# Fitting an antibody to a cupin barrel

How does an antibody grip a surface where aromatic and aliphatic side chains sit among histidines, charged groups and exposed backbone? Covering nonpolar atoms is usually favorable, but every polar group that loses its water needs a new partner. That is the problem posed by this site on a cupin superfamily barrel domain protein from Negativicutes.

Target sequence: MSVFPEIIRHIPQRDYGIEGLTVRVDHTSTGTVYFVSAEKEVHFPEHAHAEQWTIVVSGKCLLTMDGATRTYQQGDTYVIPGNKKHQITLCAGYAEVDYVDDPCDGEA

Starting antibody Fv: VH: EVQLVQSGAEVKKPGSSVKVSCKASGYTSTYYFMHWVRQAPGQGLEWIGEINAVDGEAKYNQKFKDRATLTVDKSTSTAYMELSSLRSEDTAVYYCARDKSYNFFSVITVWGQGTLVTVSS VL: DIQMTQSPSSVSASVGDRVTITCKASQSISGYLAWYQQKPGKSPKLLIYKFLGLASGVPSRFSDSGSGTDFTLTISSLQPEDFATYFCQQEYSSTYTFGGGTKVEIK

Co-folded model of the target and the binder:
């Protein structure tokens, strides 16, 4: 059963070519919303972007920032400061919603 | 669109220093890192380091950490790479390169035209 | 640091040929790899990154494949403008490393 309701499942996907990863991207006038789910473990490289707020919808992730790794699970929220290097690993069965303070999704 | 324009070619003697500039234009985002990469004649690409455009903190390839200094001047939108104690093997084209930040990754998308630094006696 | 080994160092091919370039990482990089094209006298240009697919303006004859440690760039039908040197770059670790390059010569 999908964690996200039908109104979210209509939002266009961005294909990362990673098996089990689904990312839906919705641009607004003030920022970009991401709806993310992972059936399998996903390791993203270290990167940075505009300030991000996240809520974990299901499962757990491992966020590494400033040399420390923290686990976030369902119901948890966290903030990644703008232009702060971080690495995230999504455990199998994970879902989250992100708001990023960049309506252009990293476009200059 | 983003453009990176670097300072002109330099000829240096062993033991001296060089400072290469990289002026950015067309930017609307403050969220990026400026990278510096060099290429010796007929060779591949070698990453020197990166600098955070927001706070000016730099990180270096271990090979260069004792000789390279990266800085940014936000008022002029200009990044600088200084390499000291130059040797003949430092002869190379030096590139600045800007990444573009996405939610799950950053990737270098824009390169400067390159600056040839020749170190000879 | 993660070492990136490219092969071959050069290849000569005819227009219309399929060209395959390989890149091997010294440890798993989970497919987080970029490919760059550099024409003589020019700066590098991004061709492909896993999370983006083909960069803007890059023709569909370019494709990539691979995962873990072994990666391939393919040019399905070589064109005269594809004469260049190609580099891979890993973005799995915080210290960027590049392959040694593969020069594609068109006869």
């Amino acid at each position: 059963m999908s964690v996200f309701p039908e109104i979210i499942r209509h939002i266009p996907q961005r294909d990362y070519g990673i098996e089990g990863l689904t990312v839906r991207v919705d641009h607004t006038s003030t920022g970009t919303v991401y709806f993310v789910s992972a059936e399998k473990e996903v390791h993203f490289p270290e990167h940075a972007h505009a300030e991000q707020w996240t809520i974990v919808v299901s499962g757990k992730c491992l966020l590494t920032m400033d040399g420390a790794t923290r686990t976030y699970q369902q119901g948890d929220t966290y903030v990644i400061p703008g232009n702060k290097k971080h690495q995230i690993t999504l455990c199998a069965g994970y879902a989250e919603v992100d708001y990023v303070d960049d309506p252009c999704d990293g476009e200059a | 669109e983003v453009q990176l324009v670097q300072s002109g070619a330099e000829v240096k003697k062993p033991g001296s220093s060089v400072k290469v500039s990289c002026k950015a234009s067309g930017y609307t985002s403050t969220y990026y890192f400026m990278h510096w990469v060099r290429q010796a004649p007929g060779q591949g690409l070698e990453w020197i380091g990166e600098i955070n455009a927001v706070d000016g903190e730099a990180k270096y390839n271990q090979k260069f950490k004792d000789r390279a200094t990266l800085t940014v001047d936000k008022s002029t939108s200009t990044a600088y790479m200084e390499l000291s104690s130059l040797r003949s093997e430092d002869t190379a084209v030096y590139y600045c390169a800007r990444d573009k930040s996405y939610n799950f990754f950053s990737v270098i998308t824009v390169w400067g035209q390159g600056t040839l630094v020749t170190v000879s006696s | 640091d993660i070492q990136m080994t490219q092969s071959p160092s050069s290849v000569s091919a005819s227009v219309g040929d399929r060209v395959t370039i390989t890149c091997k990482a010294s440890q798993s990089i989970s497919g987080y790899l970029a490919w760059y094209q550099q024409k003589p006298g020019k700066s590098p240009k991004l061709l492909i990154y896993k999370f983006l697919g083909l960069a803007s303006g890059v023709p569909s004859r370019f494709s990539d494949s691979g995962s873990g440690t072994d990666f391939t760039l393919t040019i399905s039908s070589l064109q005269p403008e594809d004469f260049a040197t190609y580099f891979c770059q890993q973005e799995y670790s915080s210290t960027y490393t590049f392959g040694g390059g593969t020069k594609v010569e068109i006869k």

All structures and binding outcomes here come from calculation, not experiment. Antibody residues are marked heavy or light, and unmarked residues belong to the target. Numbering runs sequentially along each chain rather than following an antibody scheme. Each trial modifies the current lead, initially the starting design, and its substitutions carry forward only if it ranks higher.

## Trial 1: heavy Y31F and heavy V54H

Heavy Y31 in CDR-H1 rests against target H49, A50, G82 and N83, while heavy V54 in CDR-H2 also meets N83. What happens with phenylalanine and histidine in their places?

Prediction: The variant ranks lower. Heavy F31 loses H49, and heavy H54 only grazes N83. Looser packing may be responsible, though neither substitution is tested alone.

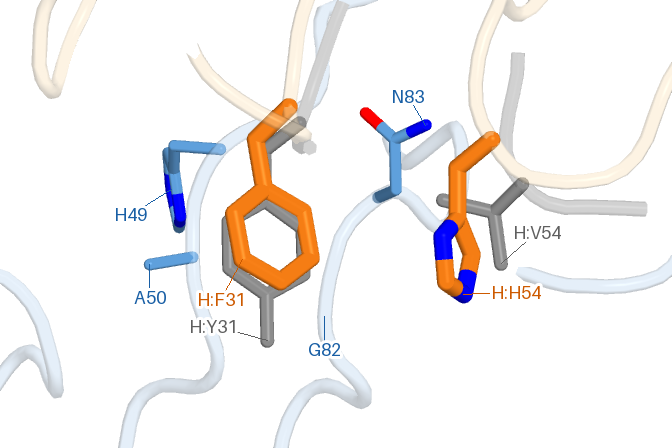
Heavy Y31F and heavy V54H, with old side chains in gray, new ones in orange, and target H49, A50, G82 and N83 in blue. These views use one predicted model apiece and draw its polar contacts as dashes; the discussion ignores those that don't recur across predictions.

## Trial 2: heavy K100R

Heavy K100 in CDR-H3 lies against target G106. Does it matter if arginine supplies the positive charge?

Prediction: The ranking hardly moves. Heavy R100 hydrogen-bonds to the G106 backbone and reaches E107, but these contacts bring no clear advantage.

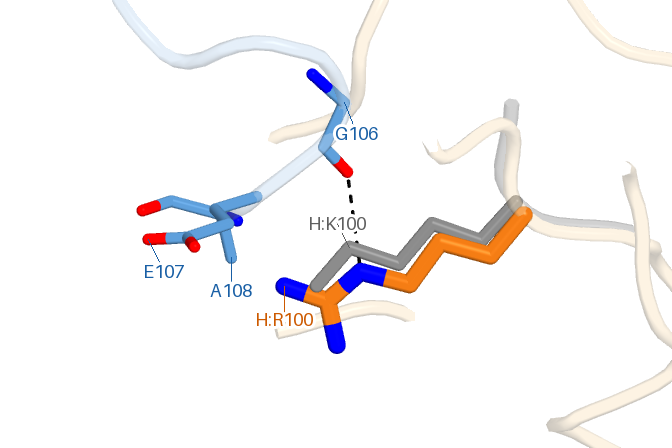
Heavy K100R beside target G106, E107 and A108.

## Trial 3: heavy S101N

In CDR-H3, heavy S101 hydrogen-bonds to the backbone of target A48 and touches H49. How does the larger asparagine fare?

Prediction: Predicted affinity holds steady. Heavy N101 keeps both interactions and adds packing against A48, so the two polar residues appear to do much the same job.

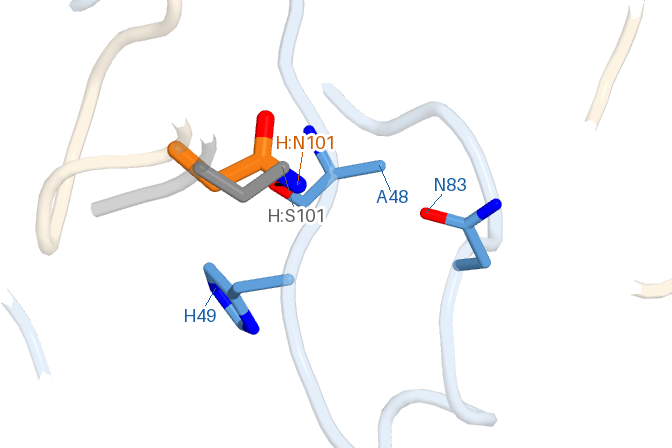
Heavy S101N with target A48, H49 and N83.

## Trial 4: heavy N52L

Heavy N52 in CDR-H2 hydrogen-bonds to both the backbone and side chain of target N83. What does leucine, similar in size but nonpolar, do here?

Prediction: Predicted affinity decreases. Heavy L52 still touches N83, but its side chain cannot hydrogen-bond, and heavy Y32 and heavy F33 lose their N83 contacts too. The amide probably anchors a wider network.

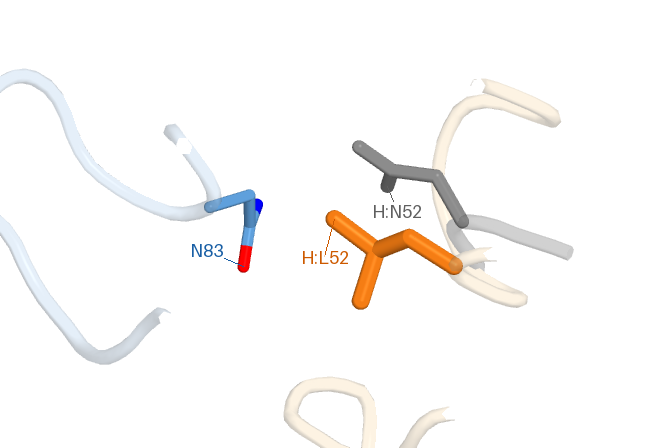
Heavy N52L next to target N83.

## Trial 5: heavy F104Q

The ring of heavy F104 in CDR-H3 nestles among target Y16, V23, V36 and F44, and its backbone hydrogen-bonds to H47. What if it becomes glutamine?

Prediction: This design ranks lower. Heavy Q104 retains the backbone bond, but its packing shrinks to F44. A flexible polar amide is likely a poor match for this hydrophobic pocket.

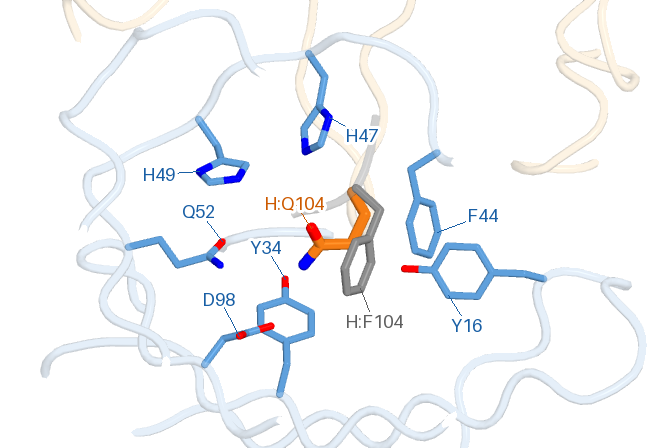
Heavy F104Q among target Y16, Y34, F44 and H47.

## Trial 6: heavy N103G

Next door, heavy N103 leans on target Y34 while its backbone hydrogen-bonds to H47 and H49. What follows when glycine removes the side chain?

Prediction: Predicted affinity increases, and this becomes the current lead. Heavy G103 keeps only the H47 bond, while heavy K100 gains a bond to the E107 backbone and heavy Y102 reaches A108. The local contacts do not explain the gain. Perhaps the amide is costly to bury, or glycine lets the loop settle differently.

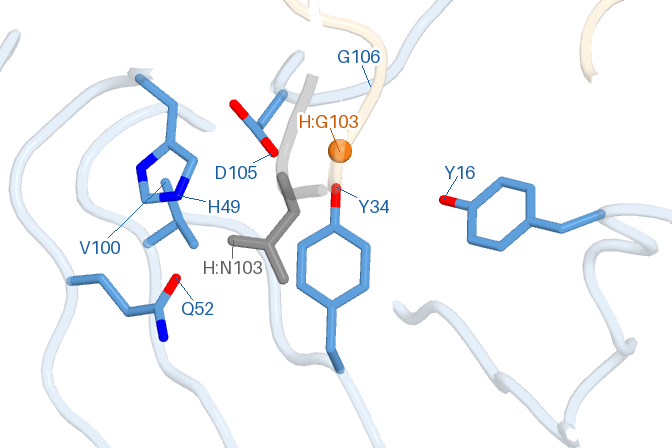
Heavy N103G with target Y34, H49, Q52 and D105.

## Trial 7: heavy F104M

In the current lead, heavy F104 still contacts target Y16, V23, V36 and F44. How does methionine, hydrophobic but flexible, compare?

Prediction: It ranks lower. Heavy M104 holds Y16, F44 and the backbone bond to H47 but misses both valines. The pocket seems to reward the ring's shape and bulk as well as its hydrophobicity.

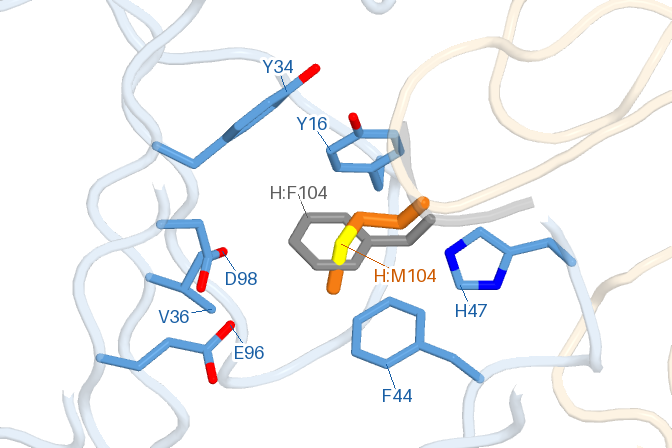
Heavy F104M among target Y16, V36, F44 and H47.

## Trial 8: light Y32L

Light Y32 in CDR-L1 sits against target P45 and hydrogen-bonds to the H43 backbone. What is the effect of leucine?

Prediction: Predicted affinity is essentially unchanged. Light L32 keeps P45 and gives up the hydrogen bond, which either contributes little or is offset by new packing, such as light F51 against P45.

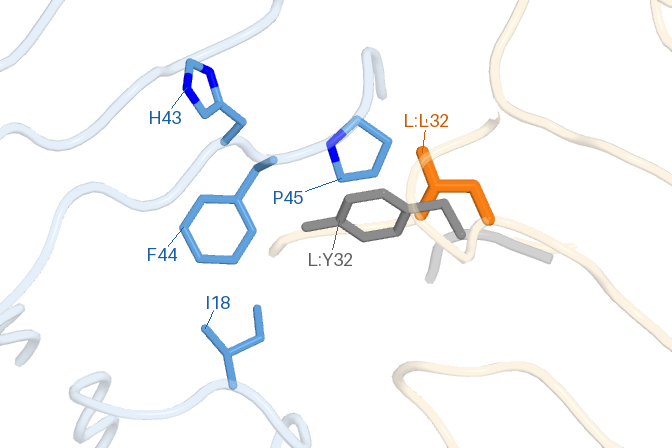
Light Y32L beside target I18, H43, F44 and P45.

## Trial 9: heavy Y31N and light S94E

Heavy Y31 now covers target A50, G82 and N83, while light S94 in CDR-L3 just brushes E46. How do asparagine and glutamate, respectively, perform?

Prediction: Together they rank lower. Heavy N31 retains only N83, and light E94 brings a negative charge close to E46. Lost packing, repulsion or both could account for the drop.

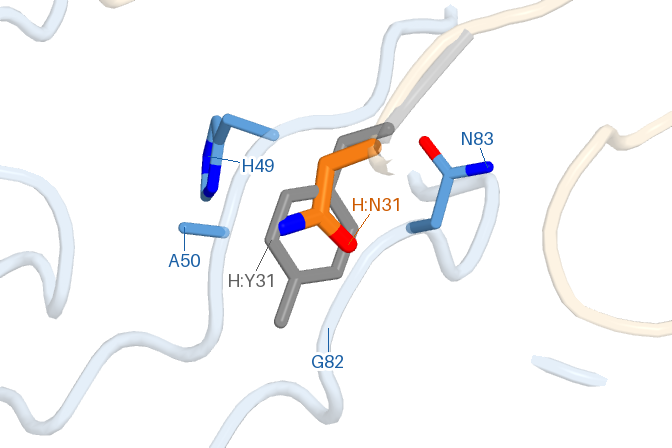
Heavy Y31N with target H49, A50, G82 and N83.

## Trial 10: light Y32I

Light Y32 still engages target P45 and the H43 backbone. Does isoleucine, which branches nearer the main chain than leucine, make a difference?

Prediction: The result is about level with the current lead. Light I32 preserves the P45 contact without the hydrogen bond, again suggesting that nonpolar packing is enough here.

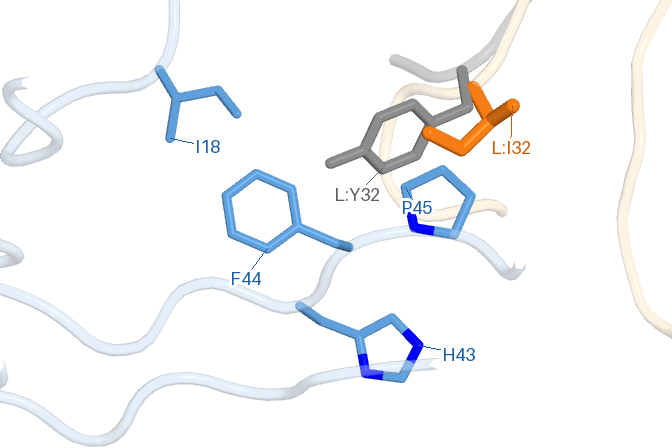
Light Y32I beside target I18, H43, F44 and P45.

## Trial 11: heavy Y102P

Heavy Y102 in CDR-H3 lies along target E107 and A108. What happens when proline constrains the loop here?

Prediction: Predicted affinity decreases. Heavy P102 makes only glancing contact with R14, Y16 and D105, and the bonds from heavy K100 to E107 and heavy G103 to H47 disappear. Beyond removing the ring, proline probably distorts the neighboring backbone.

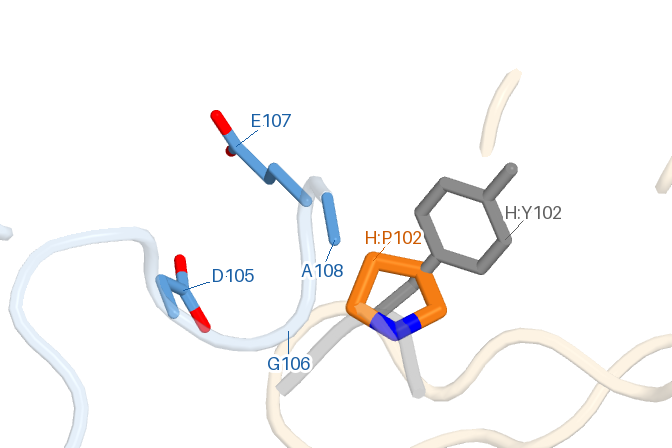
Heavy Y102P with target D105, G106, E107 and A108.

## Trial 12: heavy N52G

Heavy N52 both touches and hydrogen-bonds to target N83. How does glycine fare in place of this asparagine?

Prediction: The design ranks lower. Heavy G52 scarcely reaches N83, and heavy F33 loses that contact. With leucine also unfavorable, the missing amide hydrogen bonds are the likely common cause.

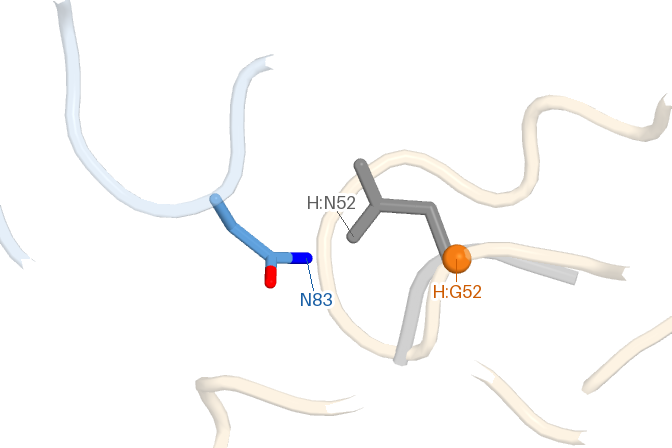
Heavy N52G next to target N83.

## Trial 13: heavy F104V and light F51D

Heavy F104 occupies the pocket of target Y16, V23, V36 and F44, and light F51 in CDR-L2 covers Y16, G17 and I18. What if these rings become valine and aspartate?

Prediction: Predicted affinity decreases for the pair. Heavy V104 falls short of V23 and V36, while light D51 only skims Y16 and G17. An underfilled pocket fits the earlier heavy F104 results, but the aspartate may contribute too.

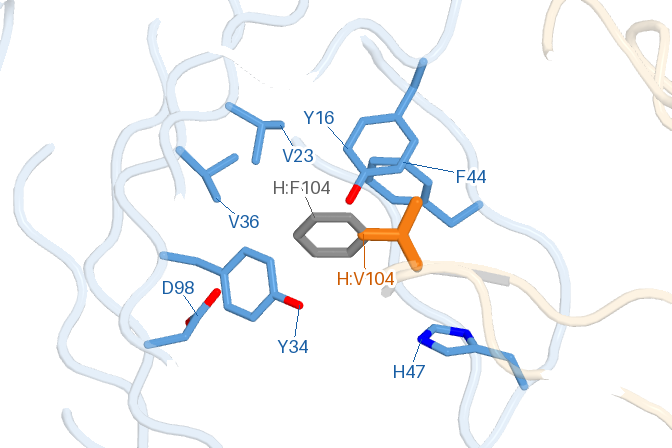
Heavy F104V among target Y16, V23, V36 and F44.

## Trial 14: heavy T30K and light S93N

Heavy T30 in CDR-H1 has only marginal contact with target N83, and light S93 in CDR-L3 has no consistent target partner. What do lysine and asparagine do at these edges?

Prediction: The pair ranks higher and joins heavy G103 in the current lead. Heavy K30 forms a salt bridge with D101, and its backbone hydrogen-bonds to D102. Light N93 meets P45 and bonds to the E46 backbone. Longer reach plausibly helps, but the credit cannot be divided.

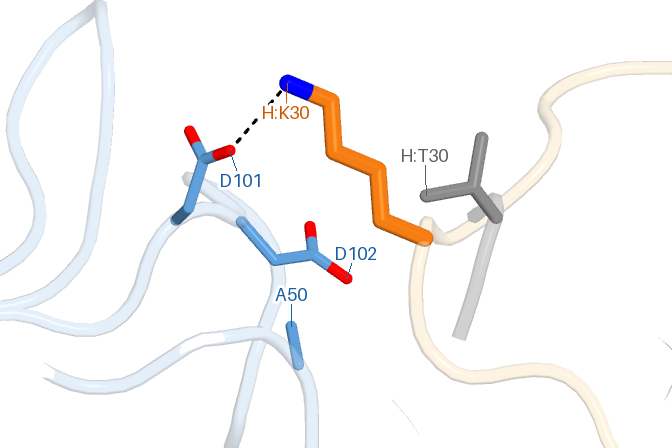
Heavy T30K with target A50, D101 and D102, the old binder superimposed on the new pose.

## Trial 15: heavy Y31S

In this new pose, heavy Y31 rests on target A48 and H49. What happens with serine, which has a hydroxyl but no ring?

Prediction: Predicted affinity decreases. Heavy S31 touches H49 and N83, but presumably covers less surface. This lone substitution suggests that the ring's bulk matters.

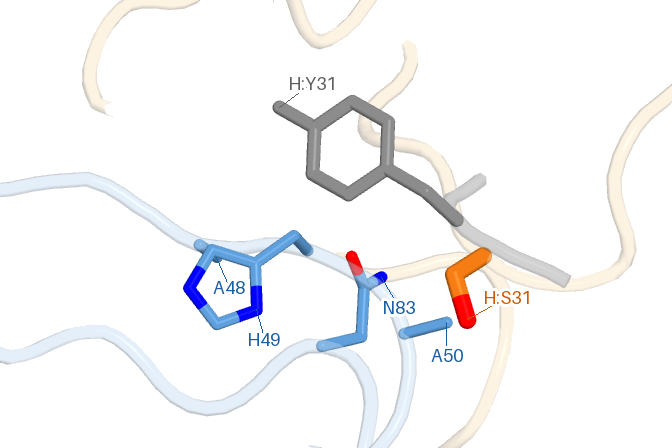
Heavy Y31S with target A48, H49, A50 and N83.

## Trial 16: heavy Y31H and light F51R

Heavy Y31 contacts target A48 and H49, and light F51 now contacts I18. How do histidine and arginine, respectively, compare?

Prediction: There is little change in rank. Heavy H31 spans H49, A50, G82 and N83, while light R51 keeps I18 and hydrogen-bonds to the G17 backbone. Both may be adequate replacements, or their effects may cancel.

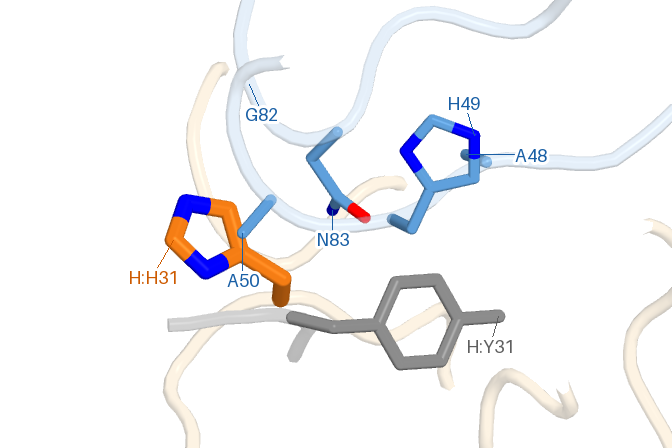
Heavy Y31H with target H49, A50, G82 and N83.

## Trial 17: heavy G103L

Heavy G103 now hydrogen-bonds through its backbone to target Y34 and D105. What comes of putting leucine here?

Prediction: Predicted affinity increases, making this the current lead. Heavy L103 presses against Y34, and the backbone bonds to H47 and H49 return. Nearby, heavy R98 gains a salt bridge with D105. Leucine reproduces the original asparagine's contacts without a polar amide, suggesting that this space suits nonpolar bulk.

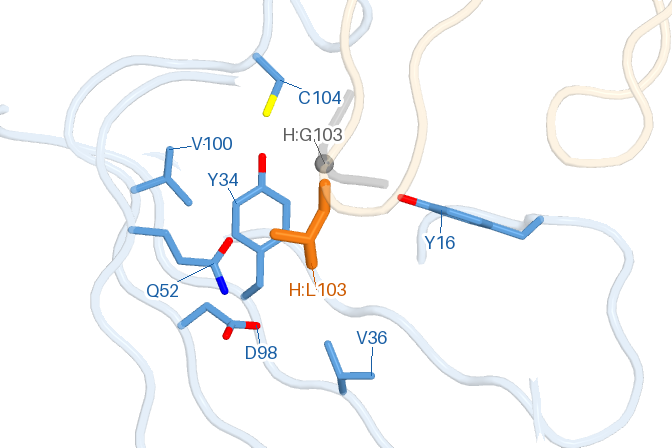
Heavy G103L among target Y16, Y34, V36 and V100.

## Trial 18: light S30D

Light S30 in CDR-L1 makes no lasting contact with the target. Does aspartate's negative charge change anything?

Prediction: The ranking stays about the same. Light D30 only brushes H43, and the position is probably too peripheral for the charge to matter much.

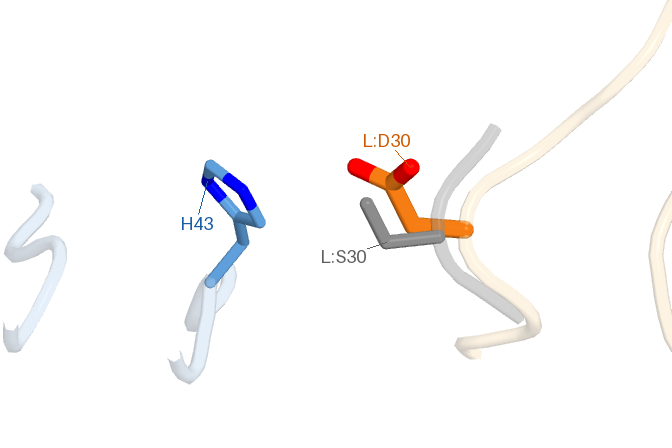
Light S30D near target H43.

## The resulting design

The best design overall comes from trial 17 and ranks far higher than the start. It carries heavy T30K, heavy N103L (by way of glycine) and light S93N.

Final sequence: VH: EVQLVQSGAEVKKPGSSVKVSCKASGYTSKYYFMHWVRQAPGQGLEWIGEINAVDGEAKYNQKFKDRATLTVDKSTSTAYMELSSLRSEDTAVYYCARDKSYLFFSVITVWGQGTLVTVSS VL: DIQMTQSPSSVSASVGDRVTITCKASQSISGYLAWYQQKPGKSPKLLIYKFLGLASGVPSRFSDSGSGTDFTLTISSLQPEDFATYFCQQEYNSTYTFGGGTKVEIK

Its interface is modelled with confidence. However, the contacts that heavy K30 and light N93 make in trial 14 do not persist in this model, so their roles remain uncertain.

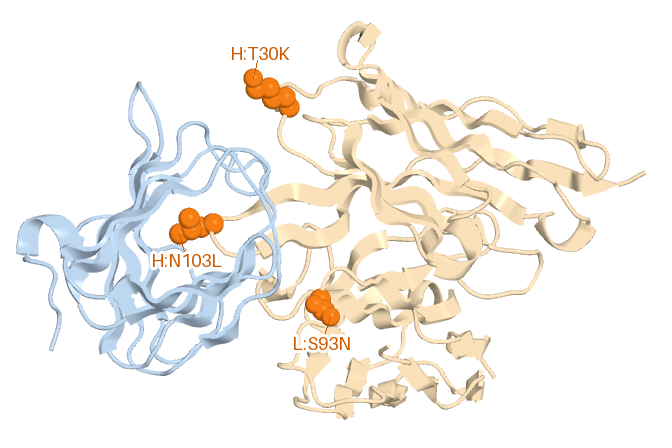
The final complex, with the target in pale blue, the binder in pale orange and side chains that differ from the start as orange spheres.

## What this target wants

The predictions favor a hydrophobic CDR-H3 tip whose backbone hydrogen-bonds to target H47 and H49. At heavy 103, leucine against Y34 is preferred to glycine or asparagine. At heavy 104, phenylalanine, which ends up among V36, F44, I88 and L90, is preferred to glutamine or methionine.

Around that core, they favor the amide of heavy N52 paired with target N83 and a ring at heavy 31. Salt bridges from heavy E50 to K85 and heavy R98 to D105 add to the modelled interface, though neither is tested directly. There is more latitude at light 32, where aliphatic residues can also cover P45, and for conservative substitutions at heavy 100 and heavy 101.

The predictions disfavor underfilling the pocket, removing the hydrogen bonds to N83 and placing proline at heavy 102. Acidic residues at light 51 and light 94 are also suspect, although each appears only alongside another substitution.